# Editing a nanobody against an AbiEii/AbiGii toxin family protein

Our target is a nucleotidyl transferase of the AbiEii/AbiGii toxin family, from Bacillota.

Target sequence: MKVQSIERTLADKIFAICDYYLQDNITRHSRHLYDIYKLLPLVPLDDTFKNLILEVRNIRATSPICPSANPNISISKLLRQIVEKQSYKTDYDTLTIGLLDEKIPYNTAITALLEIIKSNIFE

Starting nanobody, numbered sequentially: QVQLQESGGGLVQPGGSLRLSCAASGDVFDIYGIGWYRQSPGKQRELVATITSSGSAEHVYSVKGRFTISRENAKNAWYLQMNSLKPEDTGVYYCHAVLYTSPDSWGQGTQVTVSS

Here is the predicted structure of the unmutated complex.
Amino acid sequence: MKVQSIERTLADKIFAICDYYLQDNITRHSRHLYDIYKLLPLVPLDDTFKNLILEVRNIRATSPICPSANPNISISKLLRQIVEKQSYKTDYDTLTIGLLDEKIPYNTAITALLEIIKSNIFE
Amino acid sequence: QVQLQESGGGLVQPGGSLRLSCAASGDVFDIYGIGWYRQSPGKQRELVATITSSGSAEHVYSVKGRFTISRENAKNAWYLQMNSLKPEDTGVYYCHAVLYTSPDSWGQGTQVTVSS
């Protein structure tokens, strides 16, 4: 069994939250938002991570279930839409929050997506 | 950039009330949300409540039912209504802005003292 790096895990979860949003398949997937919030402080958002994102995107683009990997799709725009529409809030408040050891409220967890947008890592 | 100024702190007896205000200036349309944090002596700064620009409010368990965060759009101002104050609510209260495109902003803080 291969242990995936925290950088790769973060990248995969960012694409996943966008994929579920595009597919209107939110239910039971808001835990990715919490996971992104917890992982983000551990990963430098630098050129090395940007290169990993490009690699992950290329791998995911070969899959028909990964629409956010399409190079014509703006990840930053999708993240902004998720934040503004609060697409994961109901699922988070009803399902995810009850699974957490540390009860991180939705308004706090969602700020991780804003930090990713501000980093320009997907530009 | 956004500049934040808190006001409304003071000395109050247990069971009393205070209303904190946070006034924002600058690029106020960049504000995603506002939070109130507090720092008690010898402790780390902790979240108290948040409200987004869409009006979605959240409060931590220890203040739920006693504190209410609110927003006044016309004045670029946010409030923390604090009722049924307890000595453990004593601390410096900070207004915090999360922005869409710029780094977060903090106010200078306002002292709240609940004396028994």

Nobody has made or tested these binders, so every structure and outcome you will meet is a prediction.

## 1. T50N, S54A, T101A

We begin with T50N, S54A and T101A, and the modelled interface improves. In the binder's CDR2, Asn50 keeps threonine's hydrogen bond to target Asn107 and also nestles against it, while Ala54 gives up a bond to target Gln86. Position 101, in CDR3, remains peripheral. A closer fit around Asn107 may help, though we cannot credit any single edit. This mutant becomes the parent, the leading design on which we build.

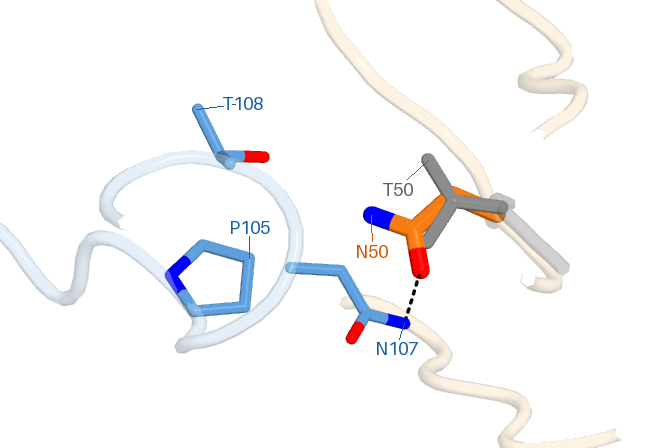
T50N near target Pro105, Asn107 and Thr108, with the old side chain gray, the new one orange and target residues blue. Each close-up shows one of several predicted models, with close polar atoms joined by dashes; the text goes by what most predictions agree on, which may be fewer bonds.

## 2. N50T, Y100R, A101T

With N50T, Y100R and A101T, the modelled interface deteriorates sharply. No reliable placement emerges, so we have no new contacts to read. Two edits restore starting residues, and the third replaces a CDR3 tyrosine lying against target Arg80 and Leu114. We keep the parent.

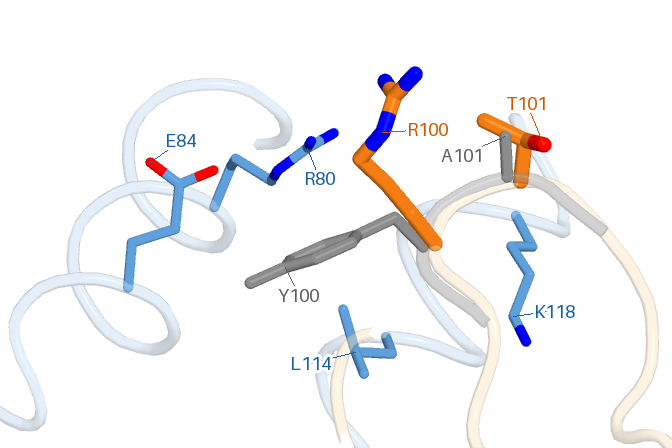
Y100R and A101T overlaid on the parent's pose, near target Arg80, Glu84, Leu114 and Lys118.

## 3. N50Y, E58T, L99W

Next come N50Y, E58T and L99W, and the modelled interface deteriorates badly, leaving the pose uncertain. In the parent, CDR2's Glu58 forms a salt bridge with target Lys89 and hydrogen bonds to the backbone of Tyr106 and Asn107. Threonine is shorter and uncharged, but two bulky rings arrive alongside it, so the cause stays open.

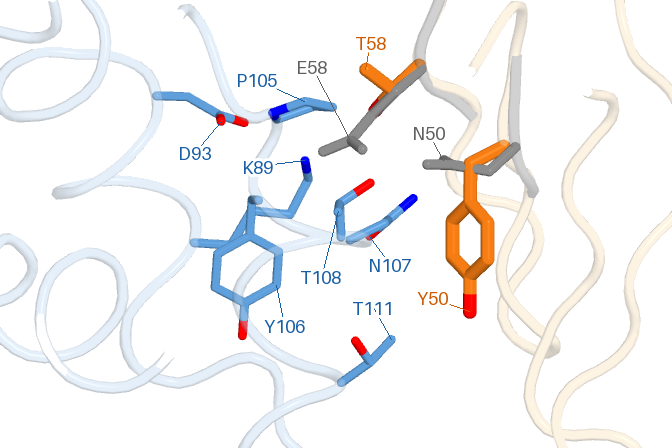
E58T and N50Y overlaid on the parent's pose, near target Lys89, Tyr106 and Asn107.

## 4. E58A, Y100F

E58A and Y100F together bring a large deterioration in the modelled interface. Again, the binder cannot be placed with confidence. Phenylalanine drops only a hydroxyl, whereas alanine removes the whole carboxylate facing target Lys89. That makes E58A the likelier suspect, without proving it.

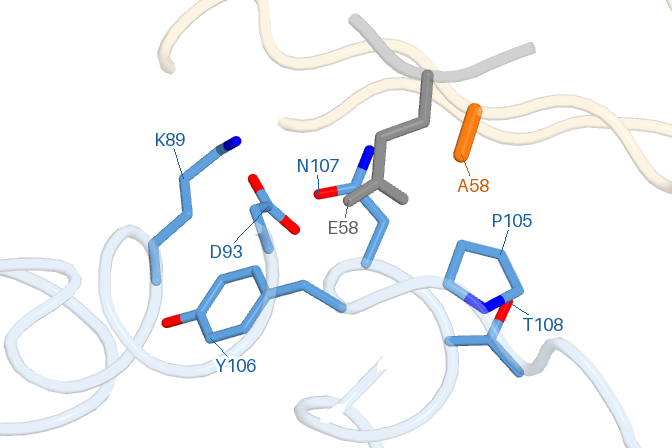
E58A near target Lys89, Asp93, Tyr106 and Asn107.

## 5. A101Q

Now take A101Q alone: the modelled interface deteriorates severely. The parent's Ala101 only grazes target Lys118, yet with glutamine there is no dependable pose. The contacts do not tell us why.

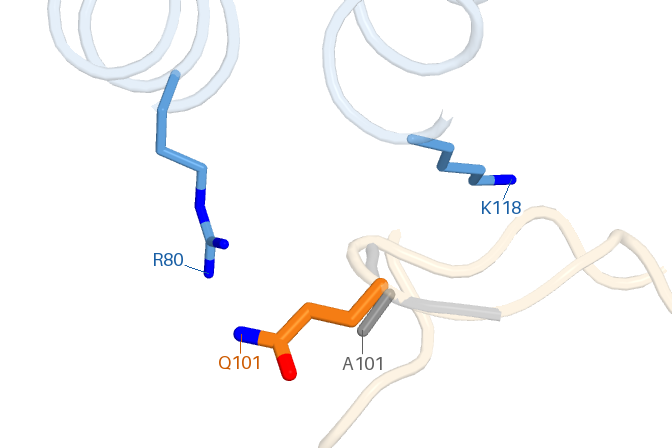
A101Q near target Arg80 and Lys118.

## 6. G33L, A57K

The modelled interface improves when we introduce G33L and A57K. Neither position held a steady contact before. Now CDR1's Leu33 rests against target Asn107, which CDR2's Lys57 just brushes. Binder Asn50 gains a hydrogen bond to target Thr108 and Ser56 gains one to Asn107, while a few other contacts lapse. Leucine plausibly fills space that glycine left empty, although the edits are not separated here. Both go into our new parent.

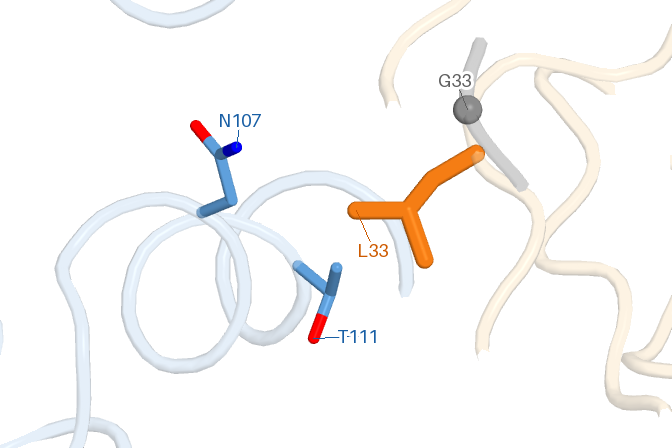
G33L near target Asn107 and Thr111.

## 7. Y32V

Under Y32V, the modelled interface deteriorates. The CDR1 tyrosine spans a hydrophobic patch of the target, formed by Val83, Ile110 and Leu114, and valine reaches only Leu114. It seems that greasiness is not enough, and the side chain needs reach too. Tyrosine stays.

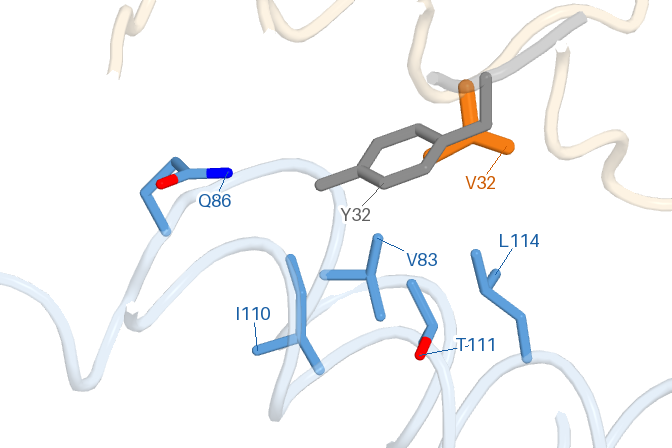
Y32V near target Val83, Ile110 and Leu114.

## 8. T52L, S102R, D104W

Combine T52L, S102R and D104W, and the modelled interface deteriorates greatly. Leu52 meets target Asn107 much as threonine did. In CDR3, Trp104 lies across target Thr111, Leu114 and Glu115, but aspartate's salt bridge to Lys118 is gone, as is the backbone hydrogen bond from binder position 102 to that lysine. Binder Asn50 and Ser56 also lose their bonds to Asn107. The added surface apparently cannot replace these polar links.

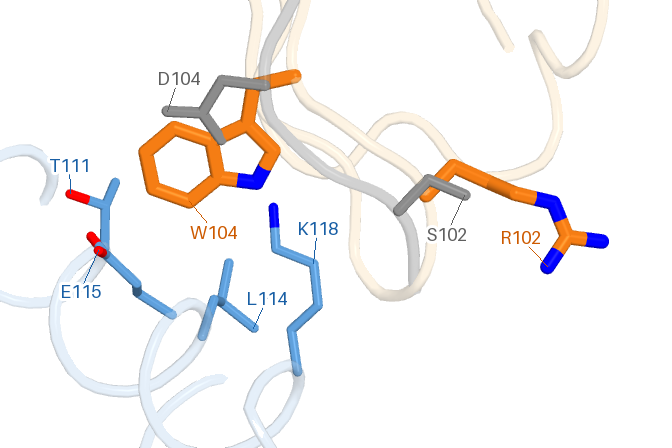
D104W and S102R near target Thr111, Leu114, Glu115 and Lys118.

## 9. N50T, V98I

For N50T with V98I, the result is a deterioration of the modelled interface. Thr50 still bonds to target Asn107 but misses Thr108, and CDR3's Ile98 finds only the partner valine already had, target Thr111. Binder Leu47 and Thr52 also lose contact with the target. A looser fit around CDR2 may be the cost, though either edit could cause it.

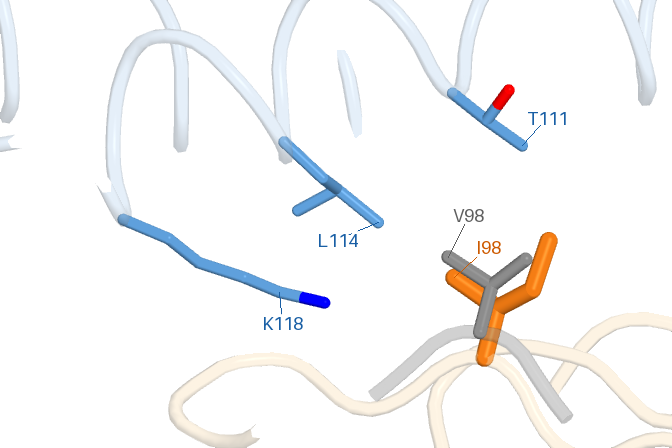
V98I near target Thr111, Leu114 and Lys118.

## 10. L33E, V98I, S102R

This mutant carries L33E, V98I and S102R, and its modelled interface deteriorates drastically, with no trustworthy pose. Glutamate puts a charge where leucine leans on target Asn107, which could be costly. But both other edits have already appeared in poorer mutants, so we cannot assign blame.

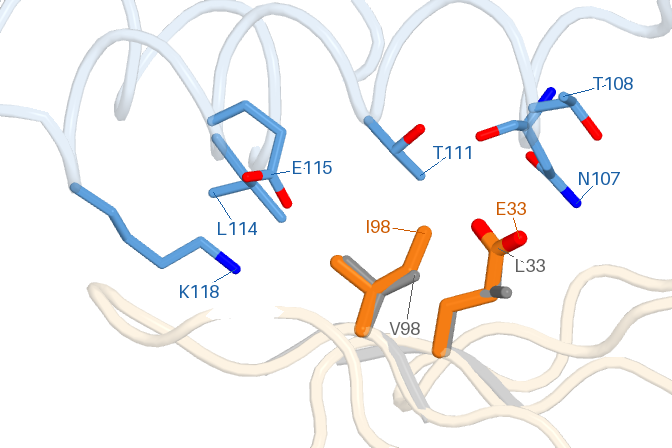
V98I and L33E overlaid on the parent's pose, near target Asn107, Thr111 and Lys118.

## 11. Y32F, E58N

Pairing Y32F with E58N makes the modelled interface deteriorate. Phe32 covers the same hydrophobic patch as tyrosine. Asn58 still bonds to target Asn107, but loses both the Lys89 salt bridge and the contacts with Tyr106. The visible losses point toward position 58, although the missing hydroxyl may matter too.

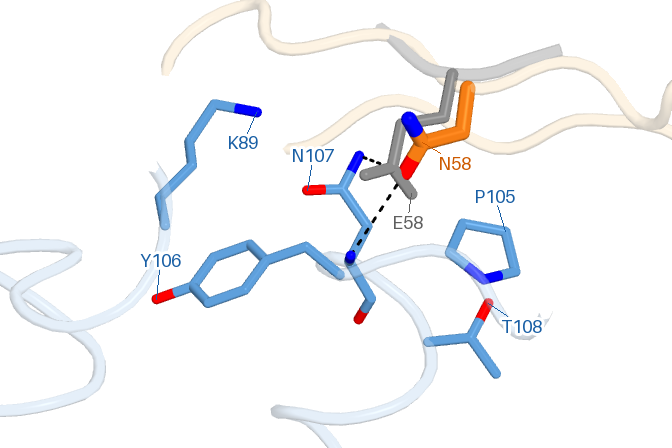
E58N near target Lys89, Pro105, Tyr106 and Asn107.

## 12. E58W, A101W, S102A

After E58W, A101W and S102A, we see the modelled interface deteriorate steeply. Of glutamate's target partners, Trp58 retains only Pro105, and Trp101 now leans on target Arg80. Ala102 preserves the bond to target Lys118, as a backbone interaction allows. Losing the polar network at binder position 58 is a likely contributor.

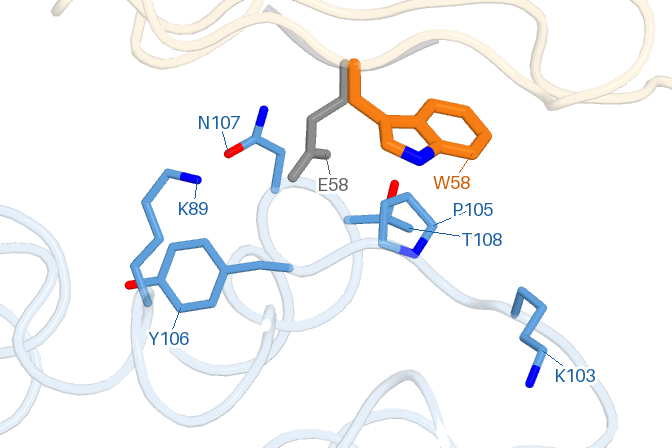
E58W near target Lys89, Pro105, Tyr106 and Asn107.

## 13. A101D

What about A101D? The modelled interface is essentially unchanged. Where alanine had hardly any contact, aspartate makes a salt bridge with target Arg80. Exposed ion pairs can cost about as much in lost hydration as they return, which may be the case here. We stay with alanine.

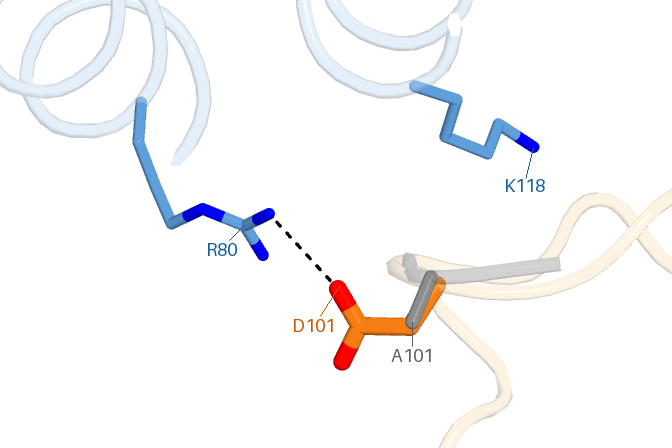
A101D near target Arg80 and Lys118.

## 14. Y100R

Here Y100R comes by itself, and the modelled interface improves. The parent's tyrosine only skims the target, whereas arginine forms a salt bridge with Glu84, despite the like charge of target Arg80 nearby. Binder Tyr32 also gains hydrogen bonds to target Gln86 and the Val83 backbone. These links plausibly explain the gain. Notice that the same edit fared badly in mutant 2, with other edits and another parent, so context matters. We carry it forward.

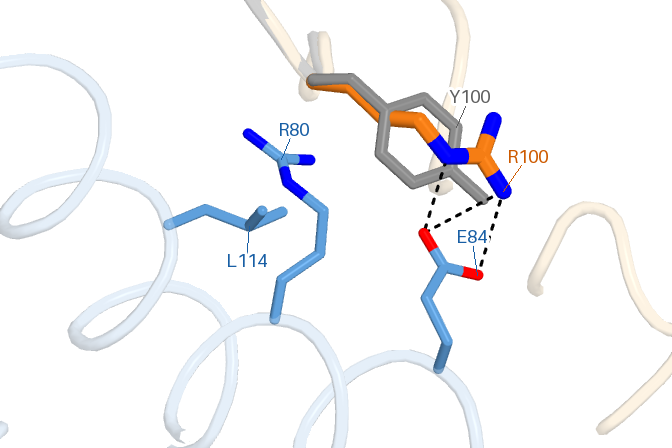
Y100R near target Arg80, Glu84 and Leu114.

## 15. L33Q

When we try L33Q, the modelled interface deteriorates. Glutamine makes only glancing contact with target Asn107 and Thr111, and neighbouring binder Tyr32 loses its new hydrogen bonds. This suggests that leucine's nonpolar bulk helps seat CDR1, even against a polar target residue.

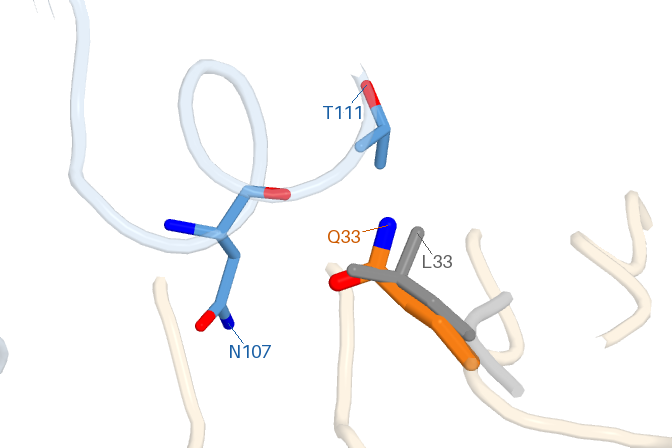
L33Q near target Asn107 and Thr111.

## 16. E58Q

The edit E58Q leads the modelled interface to deteriorate. Glutamine keeps the bonds to the target backbone and even turns a like-charge encounter with target Asp93 into a hydrogen bond. However, the Lys89 salt bridge disappears, along with binder Tyr32's hydrogen bonds. Since the shape hardly changes, we infer that the charge matters.

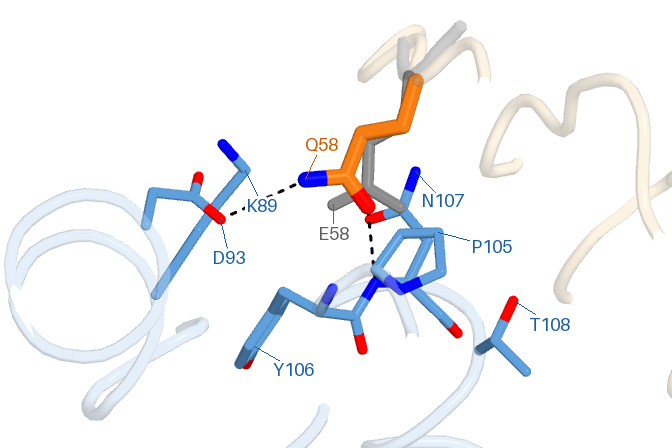
E58Q near target Lys89, Asp93, Tyr106 and Asn107.

## What this target wants

Our best design is mutant 14, whose modelled interface is confidently placed and greatly improved over the start. It carries G33L, T50N, S54A, A57K, Y100R and T101A.

Final sequence: QVQLQESGGGLVQPGGSLRLSCAASGDVFDIYLIGWYRQSPGKQRELVANITSAGSKEHVYSVKGRFTISRENAKNAWYLQMNSLKPEDTGVYYCHAVLRASPDSWGQGTQVTVSS

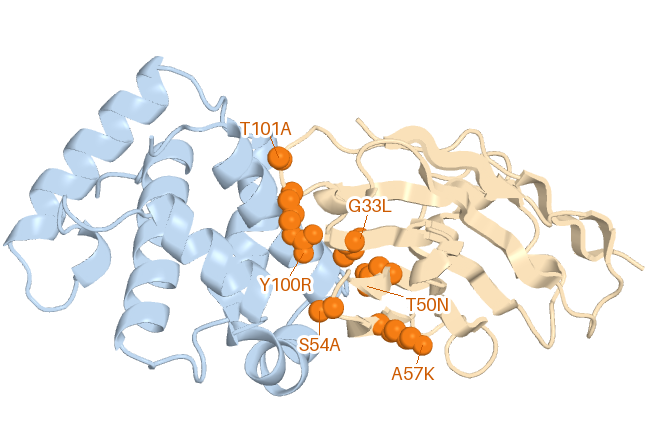
The final complex, with the target pale blue, the binder pale orange and side chains that differ from the start as orange spheres.

The predictions favor a binder that surrounds target Asn107, with nonpolar Leu33, hydrogen-bonding Asn50 and Ser56, and Thr52 alongside. They favor glutamate at binder position 58, reaching both target Lys89 and the backbone of Tyr106 and Asn107. Every mutant that replaces it fares worse.

Along the target's helices, they favor a large aromatic at binder position 32 over Val83, Ile110 and Leu114, with tyrosine adding hydrogen bonds. In this setting, binder Arg100 suits target Glu84. Target Lys118 is held by binder Asp104 and the backbone of Leu99 and Ser102, though no mutant tests those links alone.

The predictions argue against shrinking binder position 32, making 33 polar, neutralizing 58 or putting glutamine at 101. Be wary, too, of trading salt bridges for bulky rings: every mutant that does so deteriorates sharply in the models, though always with other edits present.